Mutating a minibinder against a DUF2007 domain-containing protein

The target was a DUF2007 domain-containing protein from Flavobacteriaceae.

Target sequence: MESSKFVLYTADNKYVVEYLLKQLILSDSITEALIFDNHEIAIGFRKMLATDCQLQCSINTYIE

Starting binder sequence: MKSFREELREELEELVDLLKERVEDPEKIEQVEEIVNKALGASPREMYRLVIMLYAMVYDQLGEEIKEKFEKIFRIIEEELQ

Here is the predicted structure of the unmutated complex.
């Protein structure tokens, strides 16, 4: 609640790790996931991946 | 002939000016400036990651002019990374 973090998660049980030079890296491990401190950034990133990669992601709260 | 760092600084400074015209939230502008400042001192690969994060942060506030500026910045960085 006070310090929310987010990750992007796919239907194939993968986490988005990196998107660079049109190269998308996914992982089974949440420890490798790209962590967002800001929900608006996560939303924008989700929209970008949907547009650029036709990849549908959910935004999941990451709890440490 | 401008260096990569000089050209990118000019483009990012113009981008910040454009974003200040559209983004009214001072905390968001502070975050924009922090990301840009970090990018200017980073490797080209980390710079690309940071600018992608910036693009995502302002995705709902893109106008045509701002989107074109981002696309130019991405091209400059991509050419350096080739």
């Amino acid at each position: 609640m006070e310090s929310s973090k987010f990750v992007l998660y796919t239907a194939d049980n993968k986490y988005v790790v990196e998107y660079l030079l049109k190269q998308l890296i996914l992982s089974d491990s949440i420890t490798e996931a790209l962590i967002f401190d800001n929900h608006e950034i996560a939303i924008g990133f989700r929209k970008m991946l949907a547009t650029d990669c036709q990849l549908q992601c959910s935004i999941n709260t990451y709890i440490e | 002939m401008k260096s990569f760092r000089e050209e990118l600084r000019e483009e990012l400074e113009e981008l910040v000016d454009l974003l200040k015209e559209r983004v009214e939230d001072p905390e968001k502008i502070e975050q924009v400036e922090e990301i840009v400042n970090k990018a200017l001192g980073a490797s080209p690969r980390e710079m690309y990651r940071l600018v992608i994060m910036l693009y995502a942060m302002v995705y709902d506030q893109l106008g045509e002019e701002i989107k074109e500026k981002f696309e130019k910045i991405f091209r400059i960085i991509e050419e350096e990374l080739q």

All structures here were predicted, and every statement about binding was computed from their interfaces rather than measured.

The first design carried M57L in the binder's third helix, where methionine had rested against target I41. Predicted affinity was far higher, and this became the parent sequence. Leucine kept the I41 contact and also reached target E40, while binder Y59 gained a hydrogen bond to target T51. A branched, less flexible hydrophobic side chain probably fitted this part of the target helix more snugly.

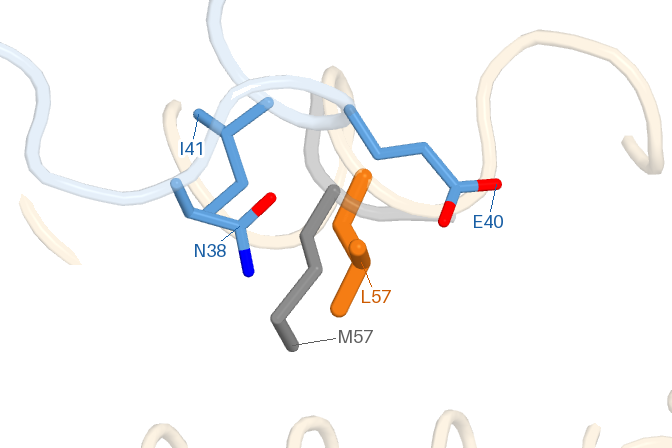
M57L beside target N38, E40 and I41, with the old side chain in gray, the new one in orange and target residues in blue. These views use one predicted model apiece and draw its polar contacts as dashes; the text goes by what most predictions agree on, which may be fewer bonds.

Next, L57E replaced that leucine, which lay against target E40 and I41, with glutamate. Predicted affinity fell sharply, and the binder could not be placed reliably on the target. A negative charge is probably unwelcome between a hydrophobic isoleucine and another glutamate. L57 stayed.

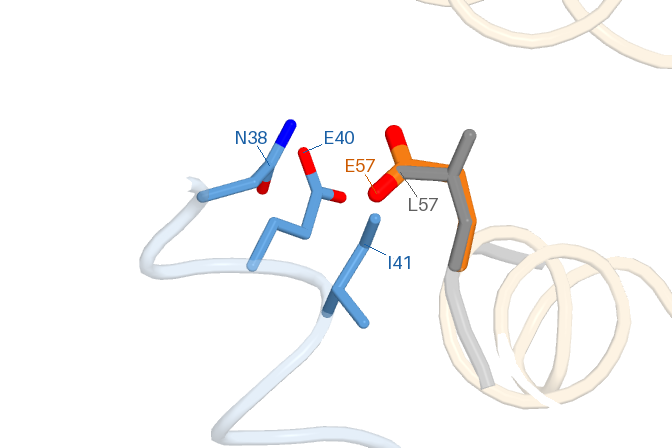
L57E laid onto the parent's pose, near target N38, E40 and I41.

Another design combined N37A, R49K and F74L. Binder R49 had formed a salt bridge with target E18, whereas N37 and F74 had no consistent partner on the target. The combination had lower predicted affinity and was dropped. K49 lost the bridge and only grazed target L20, and L74 brushed target L21. Binder I52 also gained a contact with L21 as Y48 lost one. The missing salt bridge was a plausible cause, though no mutation was tested alone.

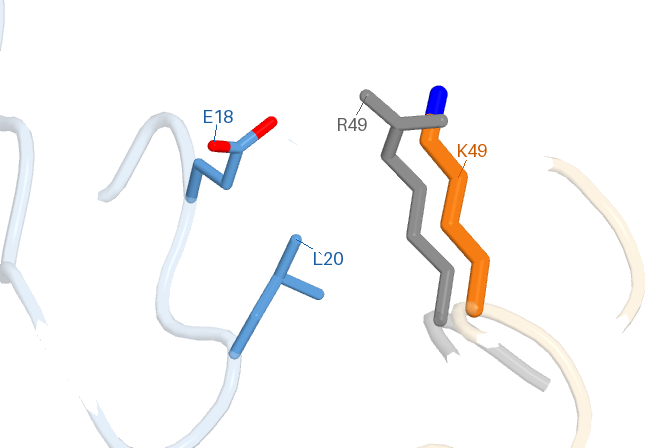
R49K with target E18 and L20.

R49K was then paired with I52M, changing both the arginine that bridged to target E18 and the isoleucine that sat against target L20 and F45. Predicted affinity was lower than for the parent sequence, which was retained. Lysine hardly reached E18, and methionine kept F45 but traded L20 for target Y19 and M48. Lysine is shorter than arginine and lacks its broad charged tip, which may have weakened the pairing, but the shifted packing could also have mattered.

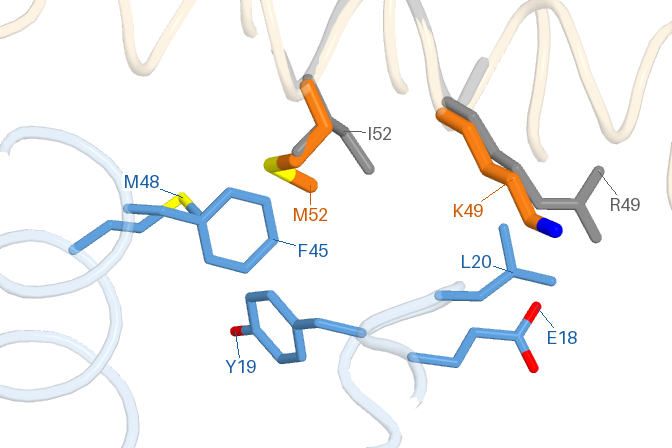
I52M and R49K with target E18, Y19, L20, F45 and M48.

Y59W enlarged a binder loop residue that had lain against target K47 and M48 and hydrogen bonded to T51. Predicted affinity was essentially unchanged, so tyrosine stayed. Tryptophan covered all three residues without that hydrogen bond. Elsewhere, binder Y48 gained a hydrogen bond to the backbone of target L20, and I52 reached target L21. The gains and the loss may have roughly cancelled.

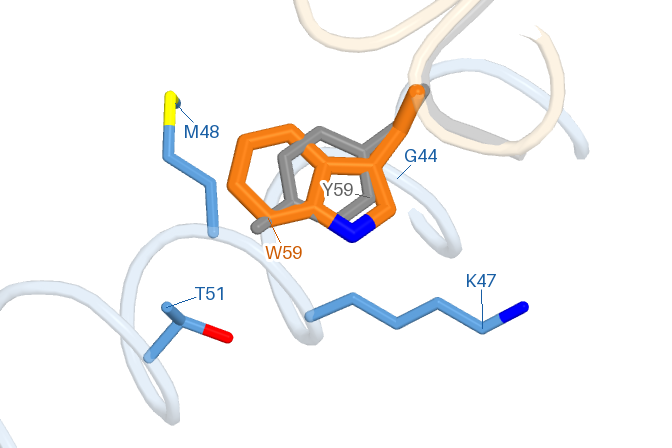
Y59W with target G44, K47, M48 and T51.

A56G removed the methyl group that the binder's third helix had tucked against target I41, G44 and F45. The result was a far lower predicted affinity, with no dependable binding arrangement, and alanine was kept. Glycine probably left a gap in closely fitted packing, and its flexibility may also have destabilized the helix.

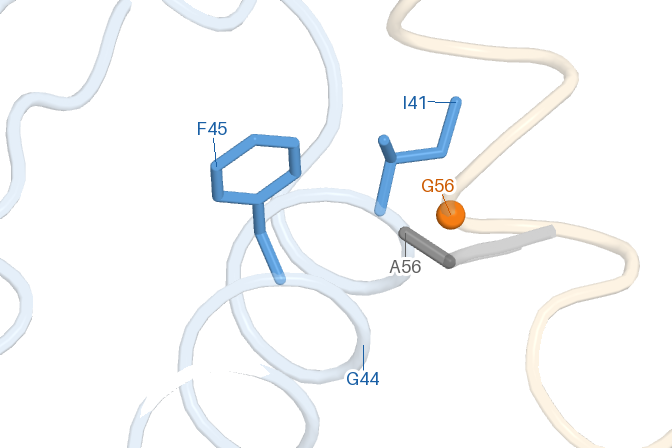
A56G with target I41, G44 and F45.

I52L and D60Q were introduced together. Binder I52 had touched target L20 and F45, and D60 had made a salt bridge with target K47. Predicted affinity went down, and neither mutation was carried forward. Leucine, like methionine before it, met target Y19, F45 and M48, while glutamine only skimmed target I43 and K47. Losing the charge pair was a likely cost, although it could not be separated from the change of shape at position 52.

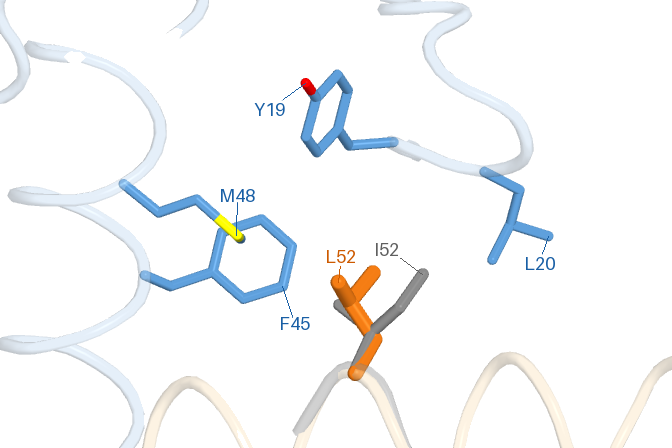
I52L with target Y19, L20, F45 and M48.

The next design joined A56R to D60N, altering the alanine nestled against target I41, G44 and F45 and the aspartate paired with target K47. Its predicted affinity was much lower, no trustworthy complex emerged, and it was set aside. Target G44 has no side chain and lets a helix approach closely, so there was probably no room for arginine. Neutralizing D60 may have added to the loss.

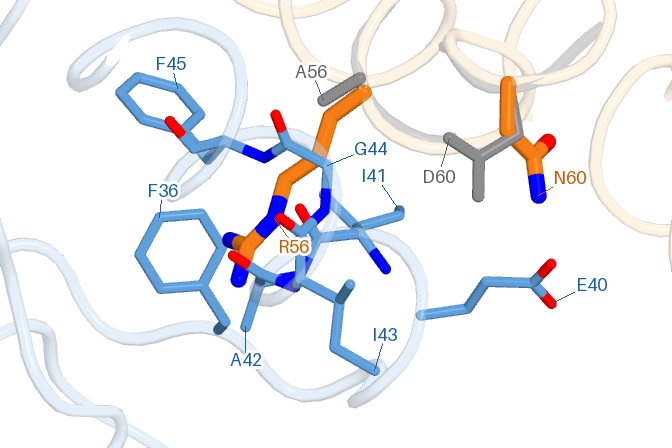
A56R and D60N laid onto the parent's pose, near target F36 and E40 through F45.

Y55E and E78I changed a tyrosine that leaned on target M48 and a fourth-helix glutamate that touched target L21. Predicted affinity came out lower, leaving the parent sequence in place. Both new residues kept those partners, but binder I52 lost its contact with target L20. That loss, or a negative charge beside the hydrophobic M48, could have been responsible.

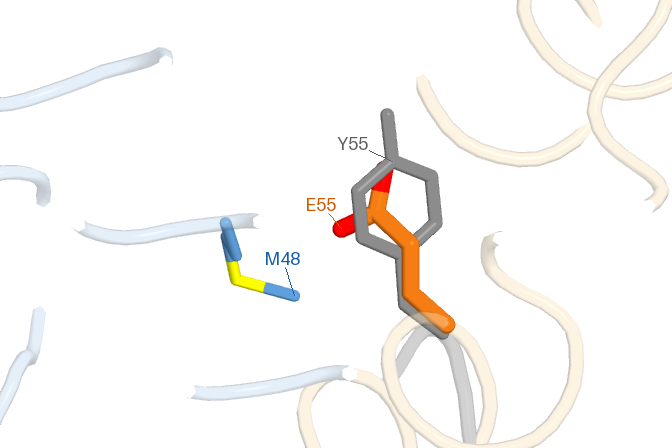
Y55E with target M48.

E27A and Y55K followed. Binder E27 had made no lasting contact with the target, while Y55 had rested on target M48. Predicted affinity was higher, and both mutations entered the parent sequence. Lysine still lay against M48, binder R45 gained a salt bridge with target E18, and binder L81 reached target L21. I52 again lost target L20, so that contact did not appear essential. Lysine's long hydrocarbon stem can pack against methionine, and both mutations made the binder more positive, which may have suited the target's acidic residues. Neither could be credited alone.

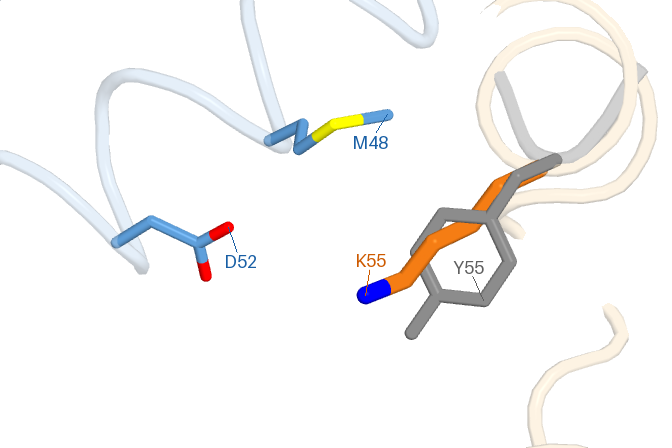
Y55K with target M48 and D52.

L81M altered the fourth-helix leucine that now touched target L21. It made no appreciable difference to predicted affinity and was not adopted. Methionine held the same contact, although binder R49 stopped packing against target L20. Either hydrophobic side chain seemed adequate here.

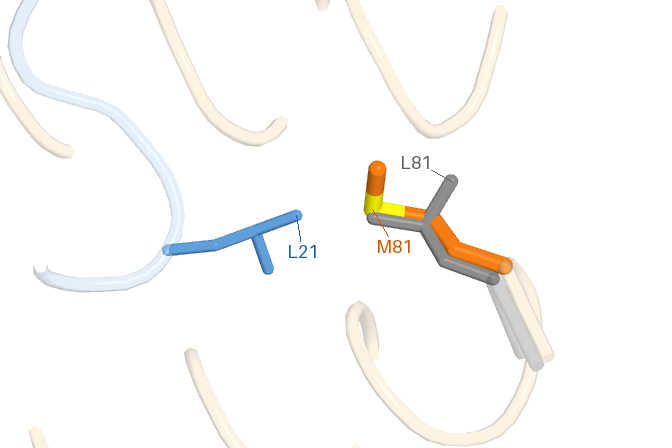
L81M with target L21.

I52F, L57I and D60F came as a set. In the parent sequence, I52 touched target F45 and M48, L57 touched target I41, and D60 bridged to target K47. Predicted affinity dropped steeply, and the set was discarded. F52 added target Y19, I57 kept I41, and F60 spread over target E40, I43 and K47. Binder Y59 gained target G44 but lost its hydrogen bond to T51, binder A56 lost I41, and the salt bridges from D60 and R45 disappeared. The added hydrophobic bulk apparently could not make up for the lost polar pairs and close fit.

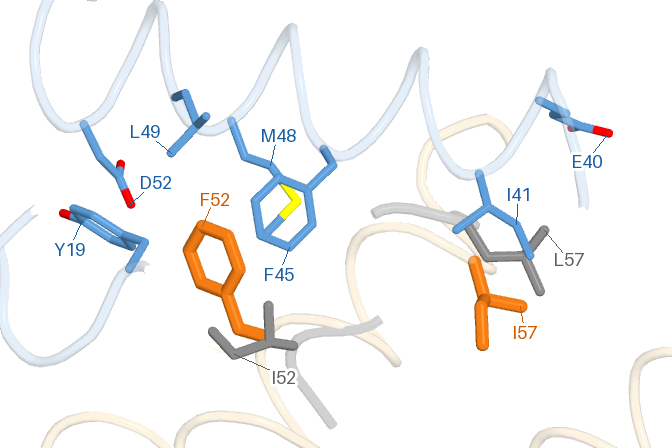
I52F and L57I with target residues including Y19, E40, I41, F45 and M48.

Q31G removed a side chain in the binder's second helix that had only brushed target N38 and E40. Predicted affinity held about level, and glutamine remained. Glycine made no regular contact with the target, suggesting that those glancing contacts had contributed little.

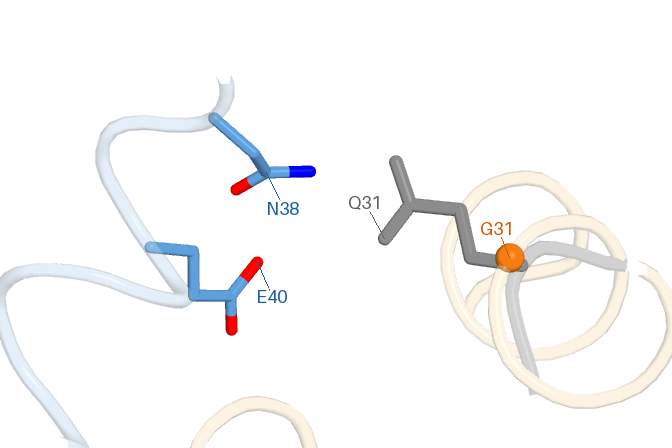
Q31G with target N38 and E40.

Q31M was then combined with R49N and L57A. Binder Q31 had grazed target N38 and E40, R49 had lain against target L20, and L57 against target I41. This design was far lower in predicted affinity and was not kept. M31 and A57 both touched I41, but N49 made only faint contact with target E18, Y19 and L20. Binder I52 also lost target M48, and A56 lost I41. Shortening two interface side chains probably loosened the fit of the third helix.

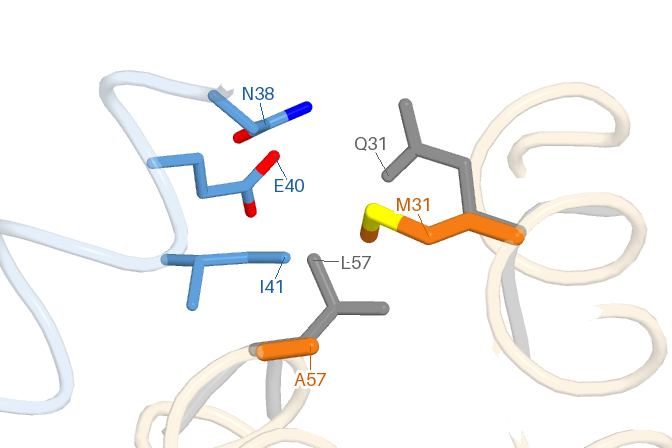
L57A and Q31M with target N38, E40 and I41.

Another design brought together M1H, L50N and Y59W. Binder M1 and L50 had no persistent target contacts, while Y59 lay on target K47 and M48 and hydrogen bonded to T51. Predicted affinity rose, and all three mutations passed into the parent sequence. Tryptophan packed against the same three target residues, and neither H1 nor N50 engaged the target steadily. Since Y59W alone had been neutral in an earlier parent, the contacts did not explain the gain.

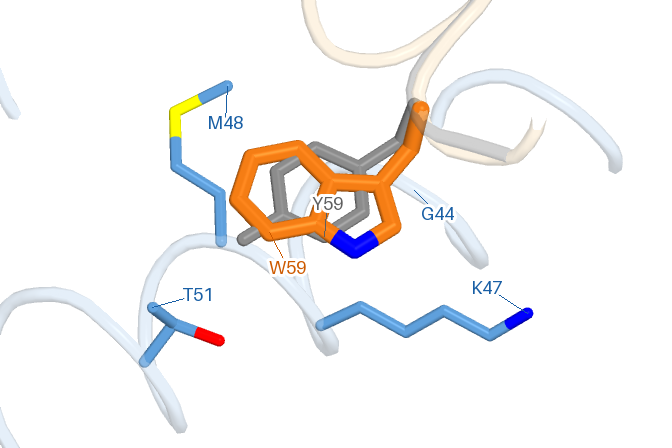
Y59W beside target G44, K47, M48 and T51.

I52N, K55F and L57R changed three residues of the third helix. I52 had touched target F45 and M48, K55 had shared M48, and L57 had met target E40 and I41. Predicted affinity was far lower, the binder's placement became uncertain, and the parent sequence stood. Putting polar or charged groups at positions 52 and 57 probably disrupted hydrophobic packing, in line with L57E. The part played by K55F was unknown.

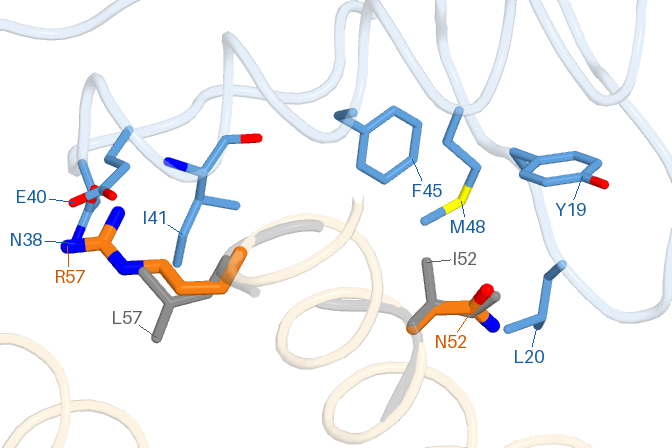
I52N and L57R laid onto the parent's pose, near target residues including L20, E40, I41, F45 and M48.

R49K and I52M were tried again, now with M53L. Binder R49 had bridged to target E18 and touched L20, I52 had met target F45 and M48, and M53 had spanned target L34, F36, I41 and F45. A lower predicted affinity ruled this design out. Lysine kept only L20, M52 exchanged F45 for target Y19, and L53 no longer reached L34. Methionine's length may be useful at position 53, but the other two mutations had already been unfavorable as a pair.

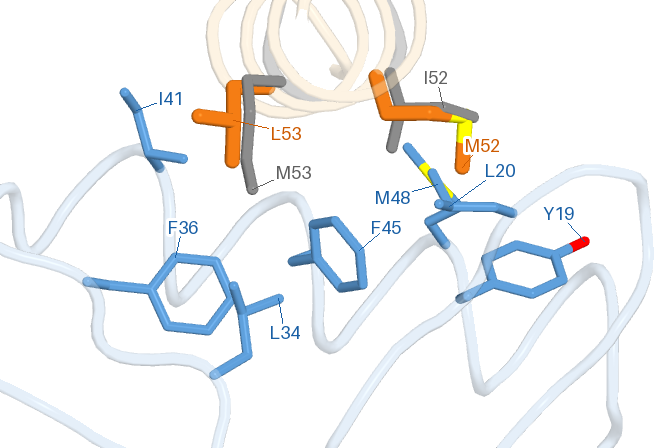
M53L and I52M with target residues including Y19, L34, F36, I41, F45 and M48.

R49V and D60Y replaced the arginine that engaged target E18 and L20 and the aspartate that paired with target K47. Predicted affinity sank far below that of the parent sequence, and both were rejected. Valine scarcely reached L20, and tyrosine found no stable partner. Removing a salt bridge from each end of the hydrophobic patch was the likely reason.

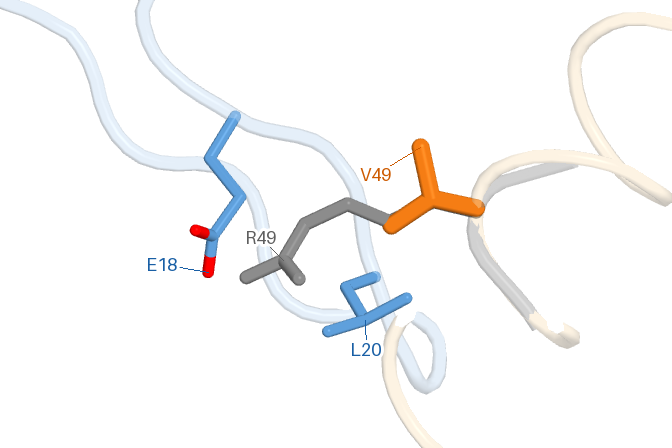
R49V with target E18 and L20.

The best design overall carried M1H, E27A, L50N, Y55K, M57L and Y59W. Its predicted affinity was far higher than that of the starting binder, and its interface was modelled with confidence.

Final binder sequence: HKSFREELREELEELVDLLKERVEDPAKIEQVEEIVNKALGASPREMYRNVIMLKALVWDQLGEEIKEKFEKIFRIIEEELQ

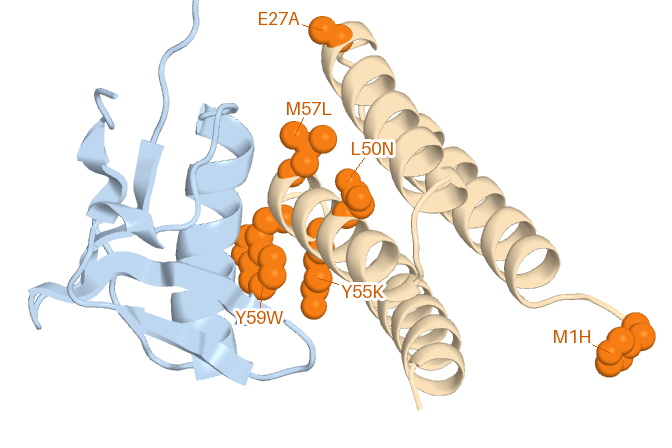
The final complex, with the target in pale blue, the binder in pale orange and side chains that differ from the start as orange spheres.

Against this target, the predictions favor a binder helix that lays closely fitted hydrophobic side chains across target I41, G44, F45 and M48. Single mutations gave the clearest evidence, for leucine at binder position 57 beside I41 and alanine at 56 opposite G44. Isoleucine at 52 and methionine at 53, which reaches target L34 and F36, complete this core, although their replacements were tested only in combination.

Around the core, the predictions favor complementary charges, with binder R49 facing target E18 and binder D60 facing target K47. Binder K28 also pairs with target E40, but was never varied. Position 55 accepts lysine against target M48, position 59 accepts tyrosine or tryptophan, and binder R45, Y48 and L81 cover target L20 and L21, with methionine serving about as well at 81. The predictions argue against charge at 57, glycine or a bulky residue at 56, and giving up the salt bridges at 49 and 60, even for side chains that touch more of the target.